The target is a YlxR domain-containing protein from Calidithermus.

Target sequence: MKPKHVPERMCVACRRRRPKRELLRIVLTSEGPVIDPTGKKPGRGAYVCPDEAECWAEKKLRRFAGAKAATLSQALFTLLGPAVSEKPSS

Starting nanobody, numbered sequentially along the chain: EVQLQASGGGLVQAGGSLRLSCAASGRTSSTYNTAWFRQAPGKEREFVTAIHLIFGITSYTDSVKGRFTISRDNAKNTVYLEMNSLKPEDTAVYYCATTKYFSTDDLVSPDDYDYWGQGTQVTVSS

The predicted pose of the binder on its target:
């Protein structure tokens, strides 16, 4: 049995180390932080837990995203949180 | 723990089509990618295609591009593989698998997948 070697990264919100492949990549651009689904966007990557809603809170993201923390928080909740409200009919 | 049920295999003539289904049940909320692998007699299990359950981003091995389409129905916790223009070399047991990994493009090894369905046989006659 061979041990599996995988790179680890630290979540910017909770500071826990996890395998990079478990995390959602965010790239800092001149326009602010942007979610990077494919991992291919150029730039310095940062990572956040996709399975822990506490990590998407604006307060936890402020050191990383500064003035853009509220916008990033909303984007993460929209992407990863509970489904949008069910339609009232059909 | 997650249970996967693969179905839809069968015998088909070359040039024909099949649609495979992979229904997931159990604690599916922390699994983010579903893939199809296949294993022909005497060969290792090989990656065919995957879909990211959040982003809908898909990937395909080169030999199936343009002929196979993976899709999802998250409301039913089900992933589909539409196989068109089938060739004898597509003959294999097809397995679906799912993983907690959130990455979209480097999950091509069977070792990357946490939960596996039973295989379904696809046989393509010439």
């Amino acid at each position: 049995m061979k041990p599996k070697h995988v790179p680890e990264r630290m979540c910017v919100a909770c500071r826990r180390r996890r395998p990079k492949r478990e995390l959602l990549r965010i790239v800092l651009t001149s326009e602010g932080p942007v979610i990077d689904p494919t991992g291919k966007k150029p730039g310095r990557g940062a990572y956040v837990c996709p399975d822990e809603a506490e990590c998407w809170a604006e307060k936890k993201l402020r050191r990383f995203a500064g003035a853009k923390a509220a916008t990033l928080s909303q984007a993460l909740f929209t992407l990863l949180g509970p489904a949008v409200s069910e339609k009232p009919s059909s | 723990e997650v249970q996967l049920q693969a179905s839809g295999g069968g015998l088909v003539q070359a040039g024909g089509s099949l649609r495979l289904s992979c229904a997931a049940s159990g604690r599916t909320s922390s699994t983010y990618n579903t893939a199809w692998f296949r294993q022909a007699p005497g060969k290792e299990r090989e990656f065919v295609t995957a879909i990211h359950l959040i982003f809908g981003i898909t990937s395909y091995t080169d030999s199936v591009k343009g002929r196979f389409t993976i899709s999802r129905d998250n409301a039913k916790n089900t992933v589909y593989l539409e196989m068109n223009s089938l060739k004898p070399e597509d003959t294999a047991v097809y397995y679906c698998a799912t993983t907690k990994y959130f990455s979209t493009d480097d999950l091509v090894s069977p070792d990357d997948y946490d939960y596996w369905g039973q295989g379904t046989q696809v046989t393509v006659s010439s």

Nothing here is measured: the structures and all effects on binding are a model's predictions.

## Mutant 1

What do I57L and Y101W do to the starting nanobody?

Prediction: They make it far less likely to bind. In the binder's CDR3, Tyr101 rests against target Arg21 and Glu22, and the larger tryptophan also reaches Pro19. Binder Leu57 settles on target Pro37, which isoleucine only grazes. Elsewhere, binder Thr104 loses its hydrogen bond to the Pro37 backbone, while binder Asp105 gains a backbone hydrogen bond to target Arg21. These exchanges do not explain so large a drop.

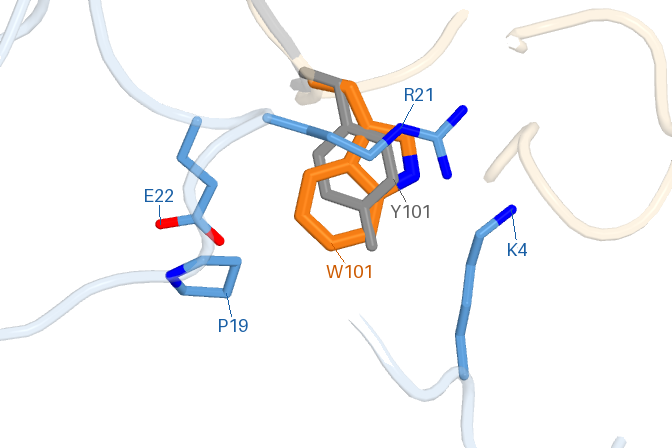
Y101W beside target Lys4, Pro19, Arg21 and Glu22, with the old side chain gray, the new one orange and target residues blue. Throughout, dashed lines are the polar contacts of just the one model drawn; only those that persist from model to model count as bonds in the text.

## Mutant 2

How does the starting design respond to Y32D and F55R?

Prediction: Binding becomes much less likely, and the model cannot place the mutant reliably. Binder Tyr32 only brushes the target, but Phe55, in CDR2, lies on a hydrophobic patch of target Leu24, Ile35, Pro37 and Leu79. A charged arginine probably suits that patch poorly, though Y32D may share the blame.

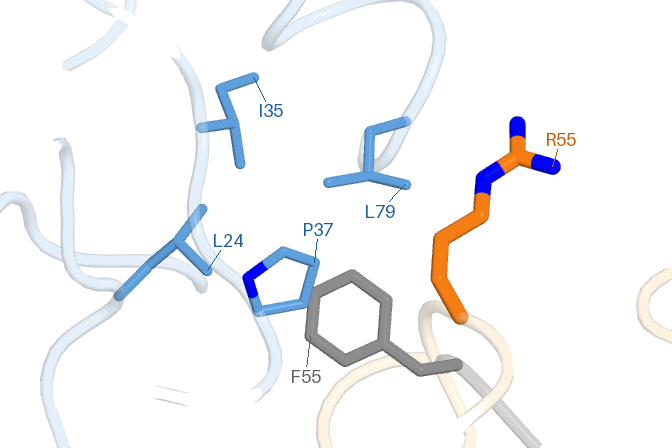
F55R with target Leu24, Ile35, Pro37 and Leu79.

## Mutant 3

What happens with Y32N and D112Y?

Prediction: By the model, this mutant is far less likely to bind than the start. Binder Asp112 forms a salt bridge with target Arg21; tyrosine lies against that arginine but cannot complement its charge. Binder Asn32 finds no stable partner. The nanobody also moves, separating its Ile54 from target Leu79 and breaking its Thr104 hydrogen bond.

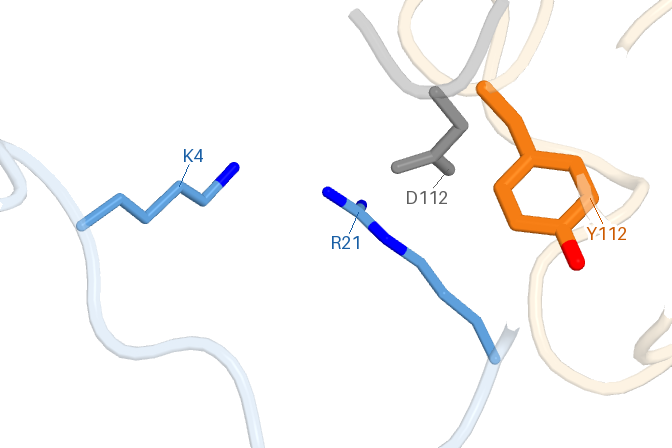
D112Y near target Lys4 and Arg21.

## Mutant 4

What comes of combining N33P, S103T, T104G and D111S?

Prediction: The combination is less likely to bind, so the start remains the current lead. Binder positions 103 and 104 lose their hydrogen bonds to the backbones of target Arg21 and Pro37, while positions 33 and 111 have little contact to lose. In the altered pose, binder Tyr32 gains a hydrogen bond to target Asp51, but binder Phe55 leaves most of its patch. Proline and glycine may reshape the loops.

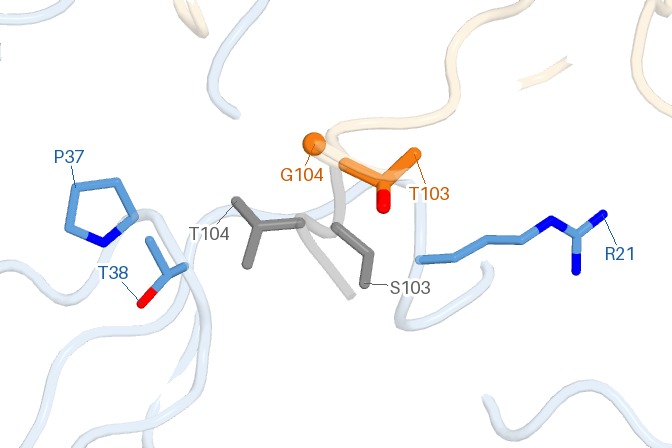
S103T and T104G with target Arg21, Pro37 and Thr38.

## Mutant 5

What if S103T is paired with Y101L instead?

Prediction: This pair is more likely to bind, by the model, and becomes the current lead. Like the serine before it, binder Thr103 sits against target Arg21 and pairs with its backbone, so threonine itself is compatible with that bond. Binder Leu101 keeps tyrosine's contact with Arg21 but drops target Glu22. With no contact added, the reason for the gain is unclear.

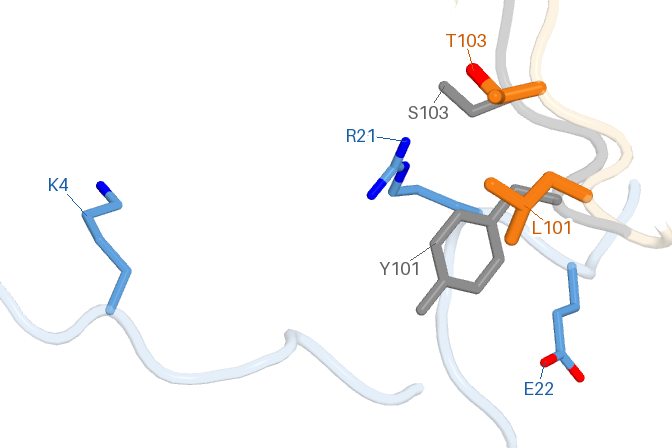
Y101L and S103T beside target Lys4, Arg21 and Glu22.

## Mutant 6

How do S30D and F102N affect the current lead?

Prediction: They leave it far less likely to bind, with no dependable pose. Binder Phe102 pairs with the backbone of target Arg21 and nestles among Glu22, Leu23, Leu24, Pro50 and Leu80. A small, polar asparagine probably cannot fill this largely nonpolar site. S30D also puts a negative charge at a position bordering target Asp51.

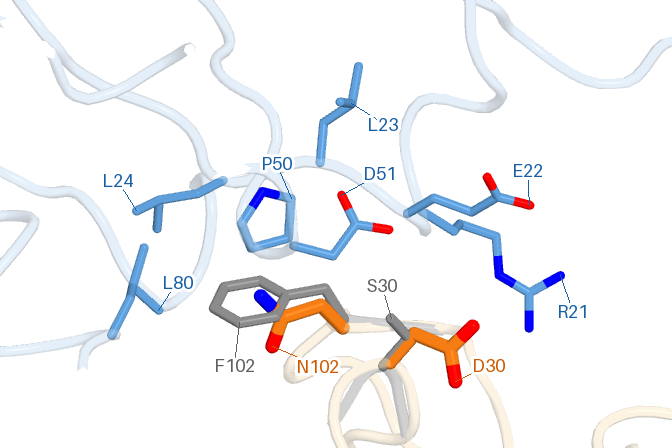
F102N and S30D laid onto the earlier design's pose, with target Arg21, Leu24, Pro50, Asp51 and Leu80.

## Mutant 7

Where do F55K and L101M take the design?

Prediction: The model rates it much less likely to bind. Binder Phe55 lies on target Leu24, Pro37 and Leu79, whereas lysine meets Pro82 in a displaced pose. Binder Met101 still touches target Arg21, but binder Thr103 and Thr104 lose their hydrogen bonds. As with arginine, a charge at position 55 seems ill suited to the hydrophobic patch.

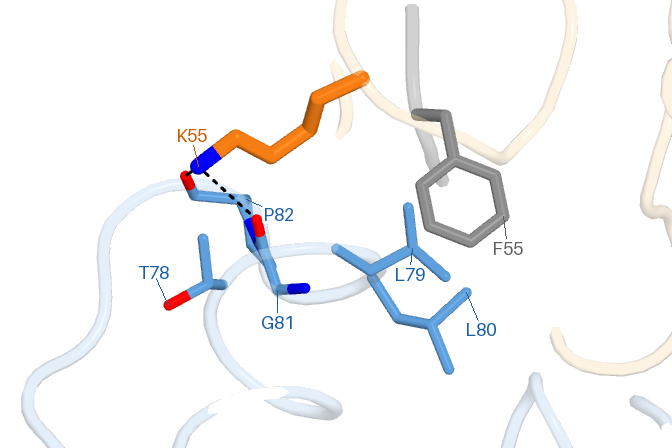
F55K with target Leu79, Leu80 and Pro82, the old binder laid onto the new pose.

## Mutant 8

What follows from S30T, K100N, F102S and L107M?

Prediction: Binding is far less likely, and no reliable complex emerges. In the current lead, binder Ser30, Lys100 and Leu107 only skim the target. That makes F102S the likeliest cause, since serine offers little to replace the ring against target Leu23, Leu24, Pro50 and Leu80.

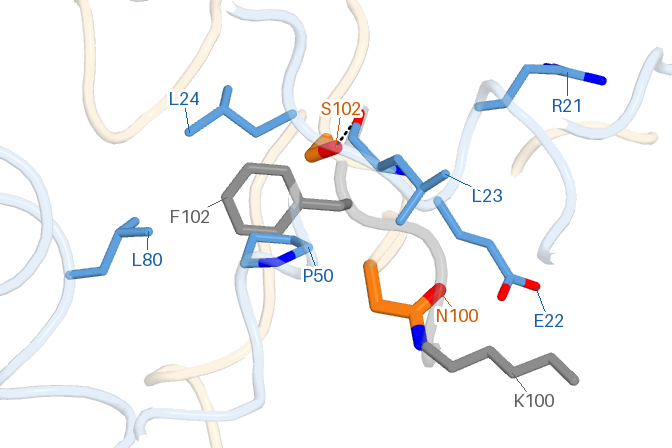
F102S and K100N among target Arg21, Glu22, Leu24, Pro50 and Leu80.

## Mutant 9

What is the effect of Y32F with F55I?

Prediction: The mutant is more likely to bind and takes over as the current lead. Without its hydroxyl, binder residue 32 loses a hydrogen bond to the backbone of target Pro50, but the ring stays on Pro50 and Asp51. Binder Ile55, still hydrophobic, keeps target Pro37 while releasing Leu24 and Leu79. As the pose adjusts, binder Thr104 trades its bond to Pro37 for contact with target Thr38. The contacts alone do not account for the improvement.

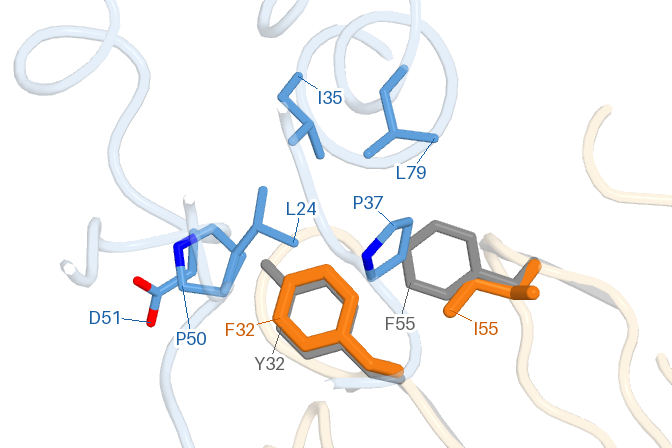
Y32F and F55I with target Leu24, Pro37, Pro50, Asp51 and Leu79.

## Mutant 10

How does the nanobody fare with R27S and I54D?

Prediction: It is much less likely to bind, and its position on the target becomes uncertain. R27S removes a CDR1 salt bridge to target Glu52. I54D puts a carboxylate where the binder meets target Leu79 and Leu80, which offer nothing to offset a buried charge. Either change could be responsible.

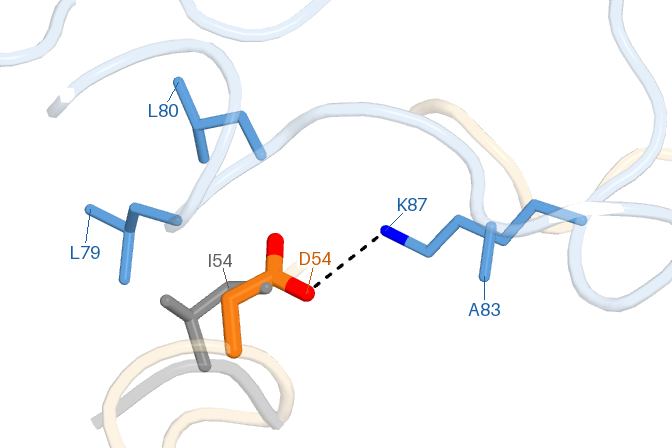
I54D near target Leu79, Leu80, Ala83 and Lys87.

## Mutant 11

What do S29G, S30R, T99S and T104S do together?

Prediction: By the model, they make binding more likely, and all four carry forward. Binder Ser30 hardly reaches target Asp51, whereas the long arginine hydrogen-bonds to the backbone of target Leu80. Binder positions 29 and 104 let go of target Val84 and Thr38, and position 99 has no lasting contact either way.

The pose changes too: binder Asp106 gains a backbone hydrogen bond to target Arg21, and binder Lys100 loses a salt bridge with target Glu22. The new bonds may outweigh the losses, but no single change can be credited.

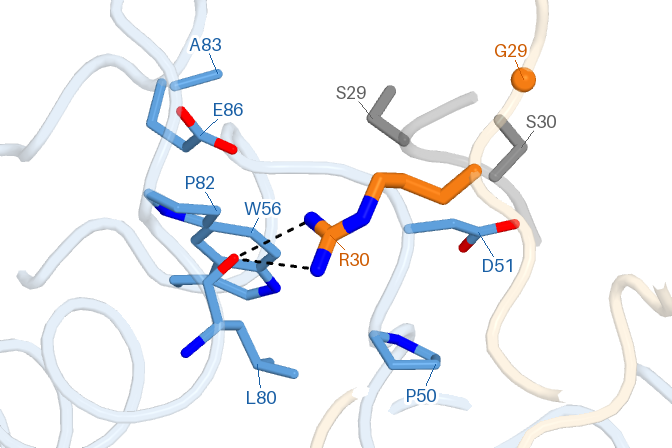
S30R and S29G beside target Pro50, Asp51, Trp56 and Leu80.

## Mutant 12

What about F102I and D112Q?

Prediction: This mutant is far less likely to bind than the current lead. Binder Ile102 retains the backbone pairing with target Arg21 and touches Leu23, Leu24 and Pro50, but misses Pro37 and Leu80, which phenylalanine reaches. The binder's neutral Gln112 cannot keep the salt bridge to Arg21, and its Asp106 bond disappears too. Both shorter reach and lost charge may matter.

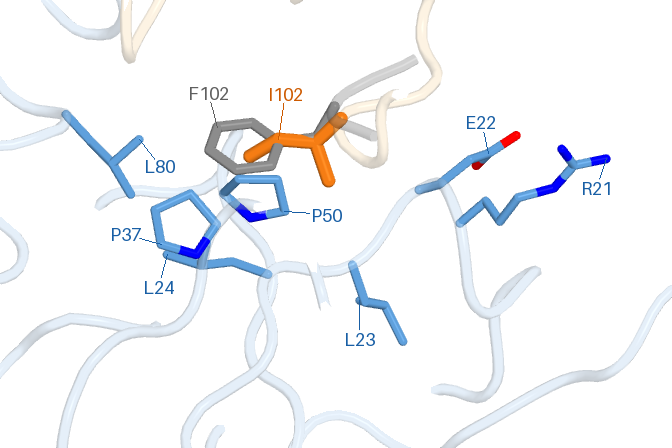
F102I among target Arg21, Leu23, Leu24, Pro37, Pro50 and Leu80.

## Mutant 13

How do R30H, F32V, I54F and D105G play out?

Prediction: The model finds binding far less likely and gives no trustworthy pose. All four binder positions have partners in the current lead: Arg30 bonds to target Leu80, Phe32 covers Pro50 and Asp51, Ile54 touches Leu79, and Asp105 forms a salt bridge with Lys40. Glycine cannot make that bridge, and the other changes alter reach or shape, so the damage may be shared.

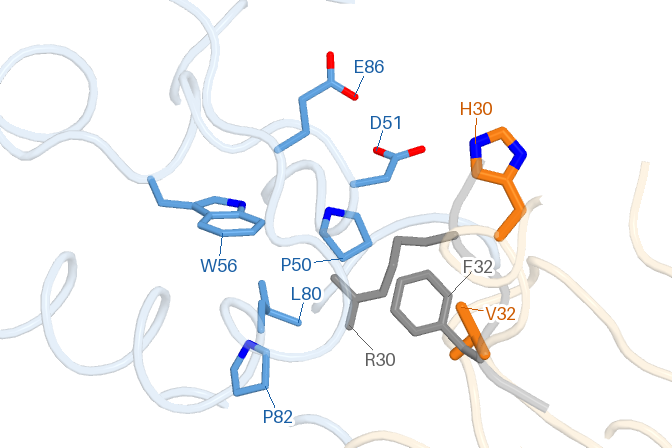
R30H and F32V with target Pro50, Asp51, Trp56 and Leu80.

## Mutant 14

What results from R30Y and D112K?

Prediction: The mutant is less likely to bind. Binder Tyr30 leans on target Asp51 in place of arginine's bond to Leu80. Binder Lys112 brings a positive charge close to target Arg21, probably turning attraction into repulsion. The nanobody shifts, its Phe102 picking up target Glu22 and its Asp106 losing the bond to Arg21.

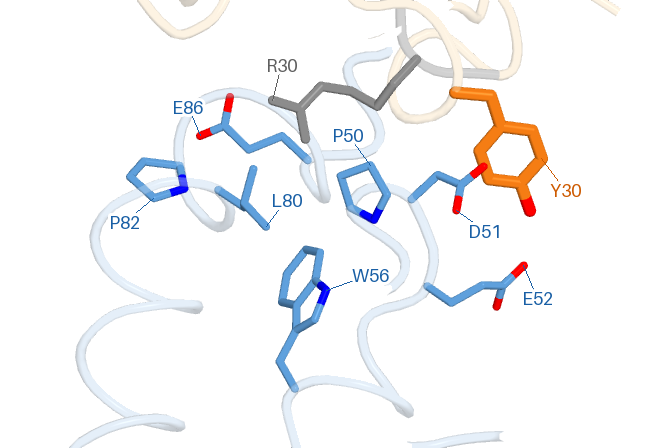
R30Y near target Asp51, Glu52, Trp56 and Leu80.

## Mutant 15

How does the current lead take D106W and D112G?

Prediction: It becomes much less likely to bind, by the model. Both binder aspartates hold target Arg21, Asp106 through a backbone hydrogen bond and Asp112 through a salt bridge. Neither replacement stays in contact with the target. The rest of the interface persists, which suggests that this grip on Arg21 matters.

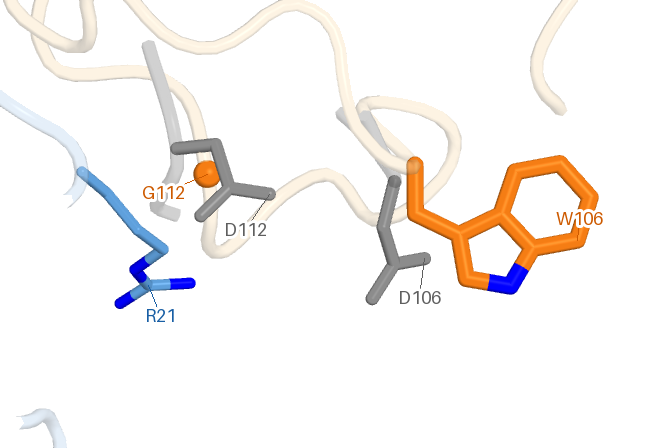
D112G and D106W beside target Arg21.

## Mutant 16

What happens when F32L, F102Y, T103I and D112G come together?

Prediction: Binding is far less likely, and the model settles on no convincing arrangement. F102Y adds a hydroxyl to a ring surrounded by target Leu24, Pro37, Pro50 and Leu80, while D112G removes the salt bridge to target Arg21. The other changes alter side chains lying on target Pro50 and Arg21, so tyrosine's own effect cannot be separated.

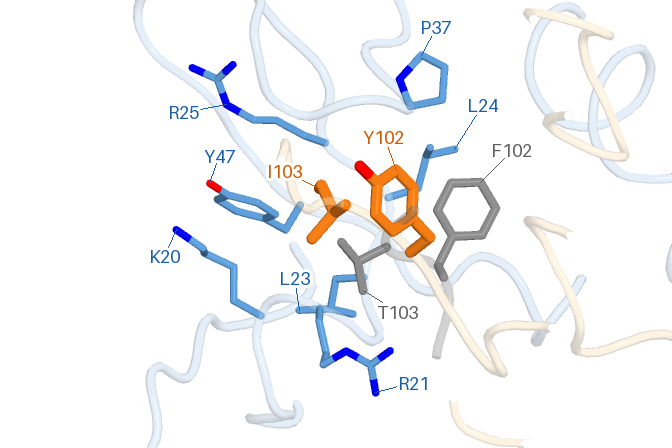
F102Y and T103I with target Arg21, Leu23, Leu24 and Pro37.

## Mutant 17

What do F32W and I55L bring?

Prediction: They give a mutant far less likely to bind. Binder Trp32 keeps target Pro50 and Asp51, and binder Leu55 keeps target Pro37 while exchanging Thr38 for Leu79. Binder Arg30 swaps its bond to target Leu80 for salt bridges with Asp51 and Glu52. Binder Ile54 gains target Ala83, and binder Phe102 loses Pro37. Nothing here clearly explains the size of the setback.

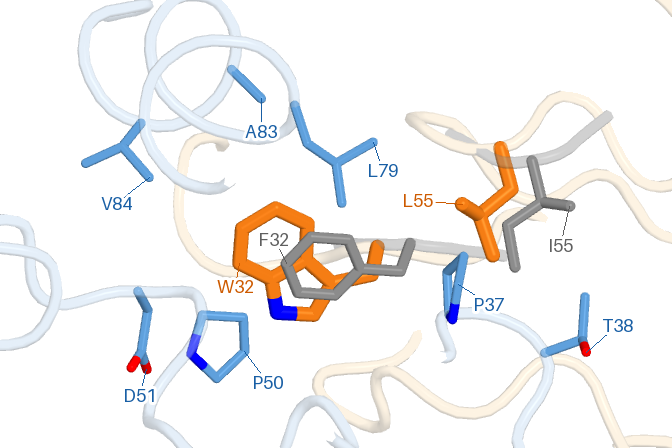
F32W and I55L with target Pro37, Thr38, Pro50, Asp51 and Leu79.

## Mutant 18

What is the outcome of I55F, L101Y, F102E and D105G?

Prediction: By the model, this mutant is far less likely to bind, and its placement is unresolved. I55F and L101Y restore residues that the starting complex accommodates, so suspicion falls on the others. F102E brings charge to the nonpolar site around target Leu24 and Leu80, and D105G removes the salt bridge to target Lys40.

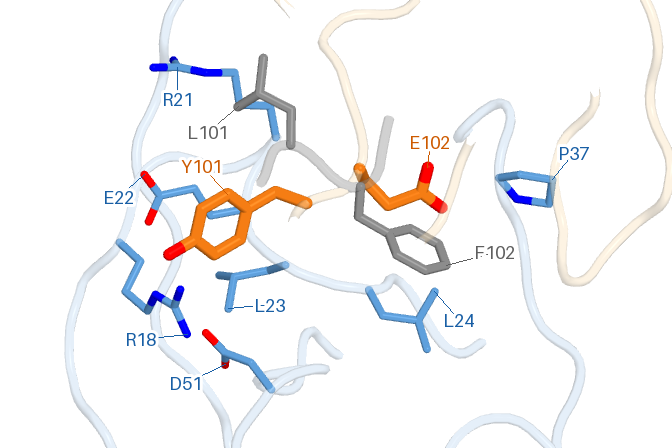
F102E and L101Y among target Arg21, Glu22, Leu23, Leu24 and Pro37.

## The overall lead

Which design comes out on top?

Prediction: Mutant 11 does, and it is far more likely to bind than the start, with a confidently modelled interface. It carries S29G, S30R, Y32F, F55I, T99S, Y101L, S103T and T104S.

Final sequence: EVQLQASGGGLVQAGGSLRLSCAASGRTGRTFNTAWFRQAPGKEREFVTAIHLIIGITSYTDSVKGRFTISRDNAKNTVYLEMNSLKPEDTAVYYCATSKLFTSDDLVSPDDYDYWGQGTQVTVSS

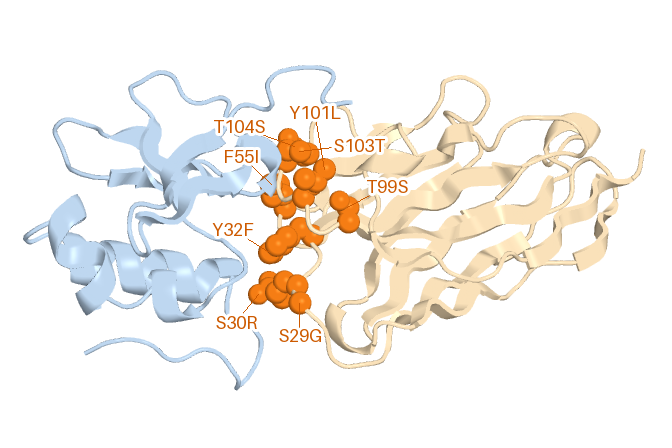
The final complex, with the target pale blue, the binder pale orange and side chains that differ from the start as orange spheres.

## What the target wants

Which features do the predictions favor?

Every mutant combines changes, so preferences at single positions are inferences. The predictions favor a CDR3 built around target Arg21, with backbone hydrogen bonds from binder Phe102, Thr103 and Asp106, packing from Leu101, and a salt bridge from Asp112. They favor phenylalanine at binder position 102, spanning target Leu24, Pro37, Pro50 and Leu80, and an aspartate at 105 facing target Lys40.

Around that core, they favor nonpolar binder side chains: Phe32 on target Pro50 and Asp51, Ile54 on target Leu79, and Ile55 on target Pro37 and Thr38. Binder Arg30 adds a long hydrogen-bond donor that reaches the backbone of target Leu80.

They disfavor charge at binder positions 54 and 55, and every mutant that replaces Phe102, Asp105 or Asp112 is predicted to be less likely to bind. Bulk and extra contacts are no guarantee either: the mutants with tryptophan at 32 or 101 pick up new contacts yet fare far worse.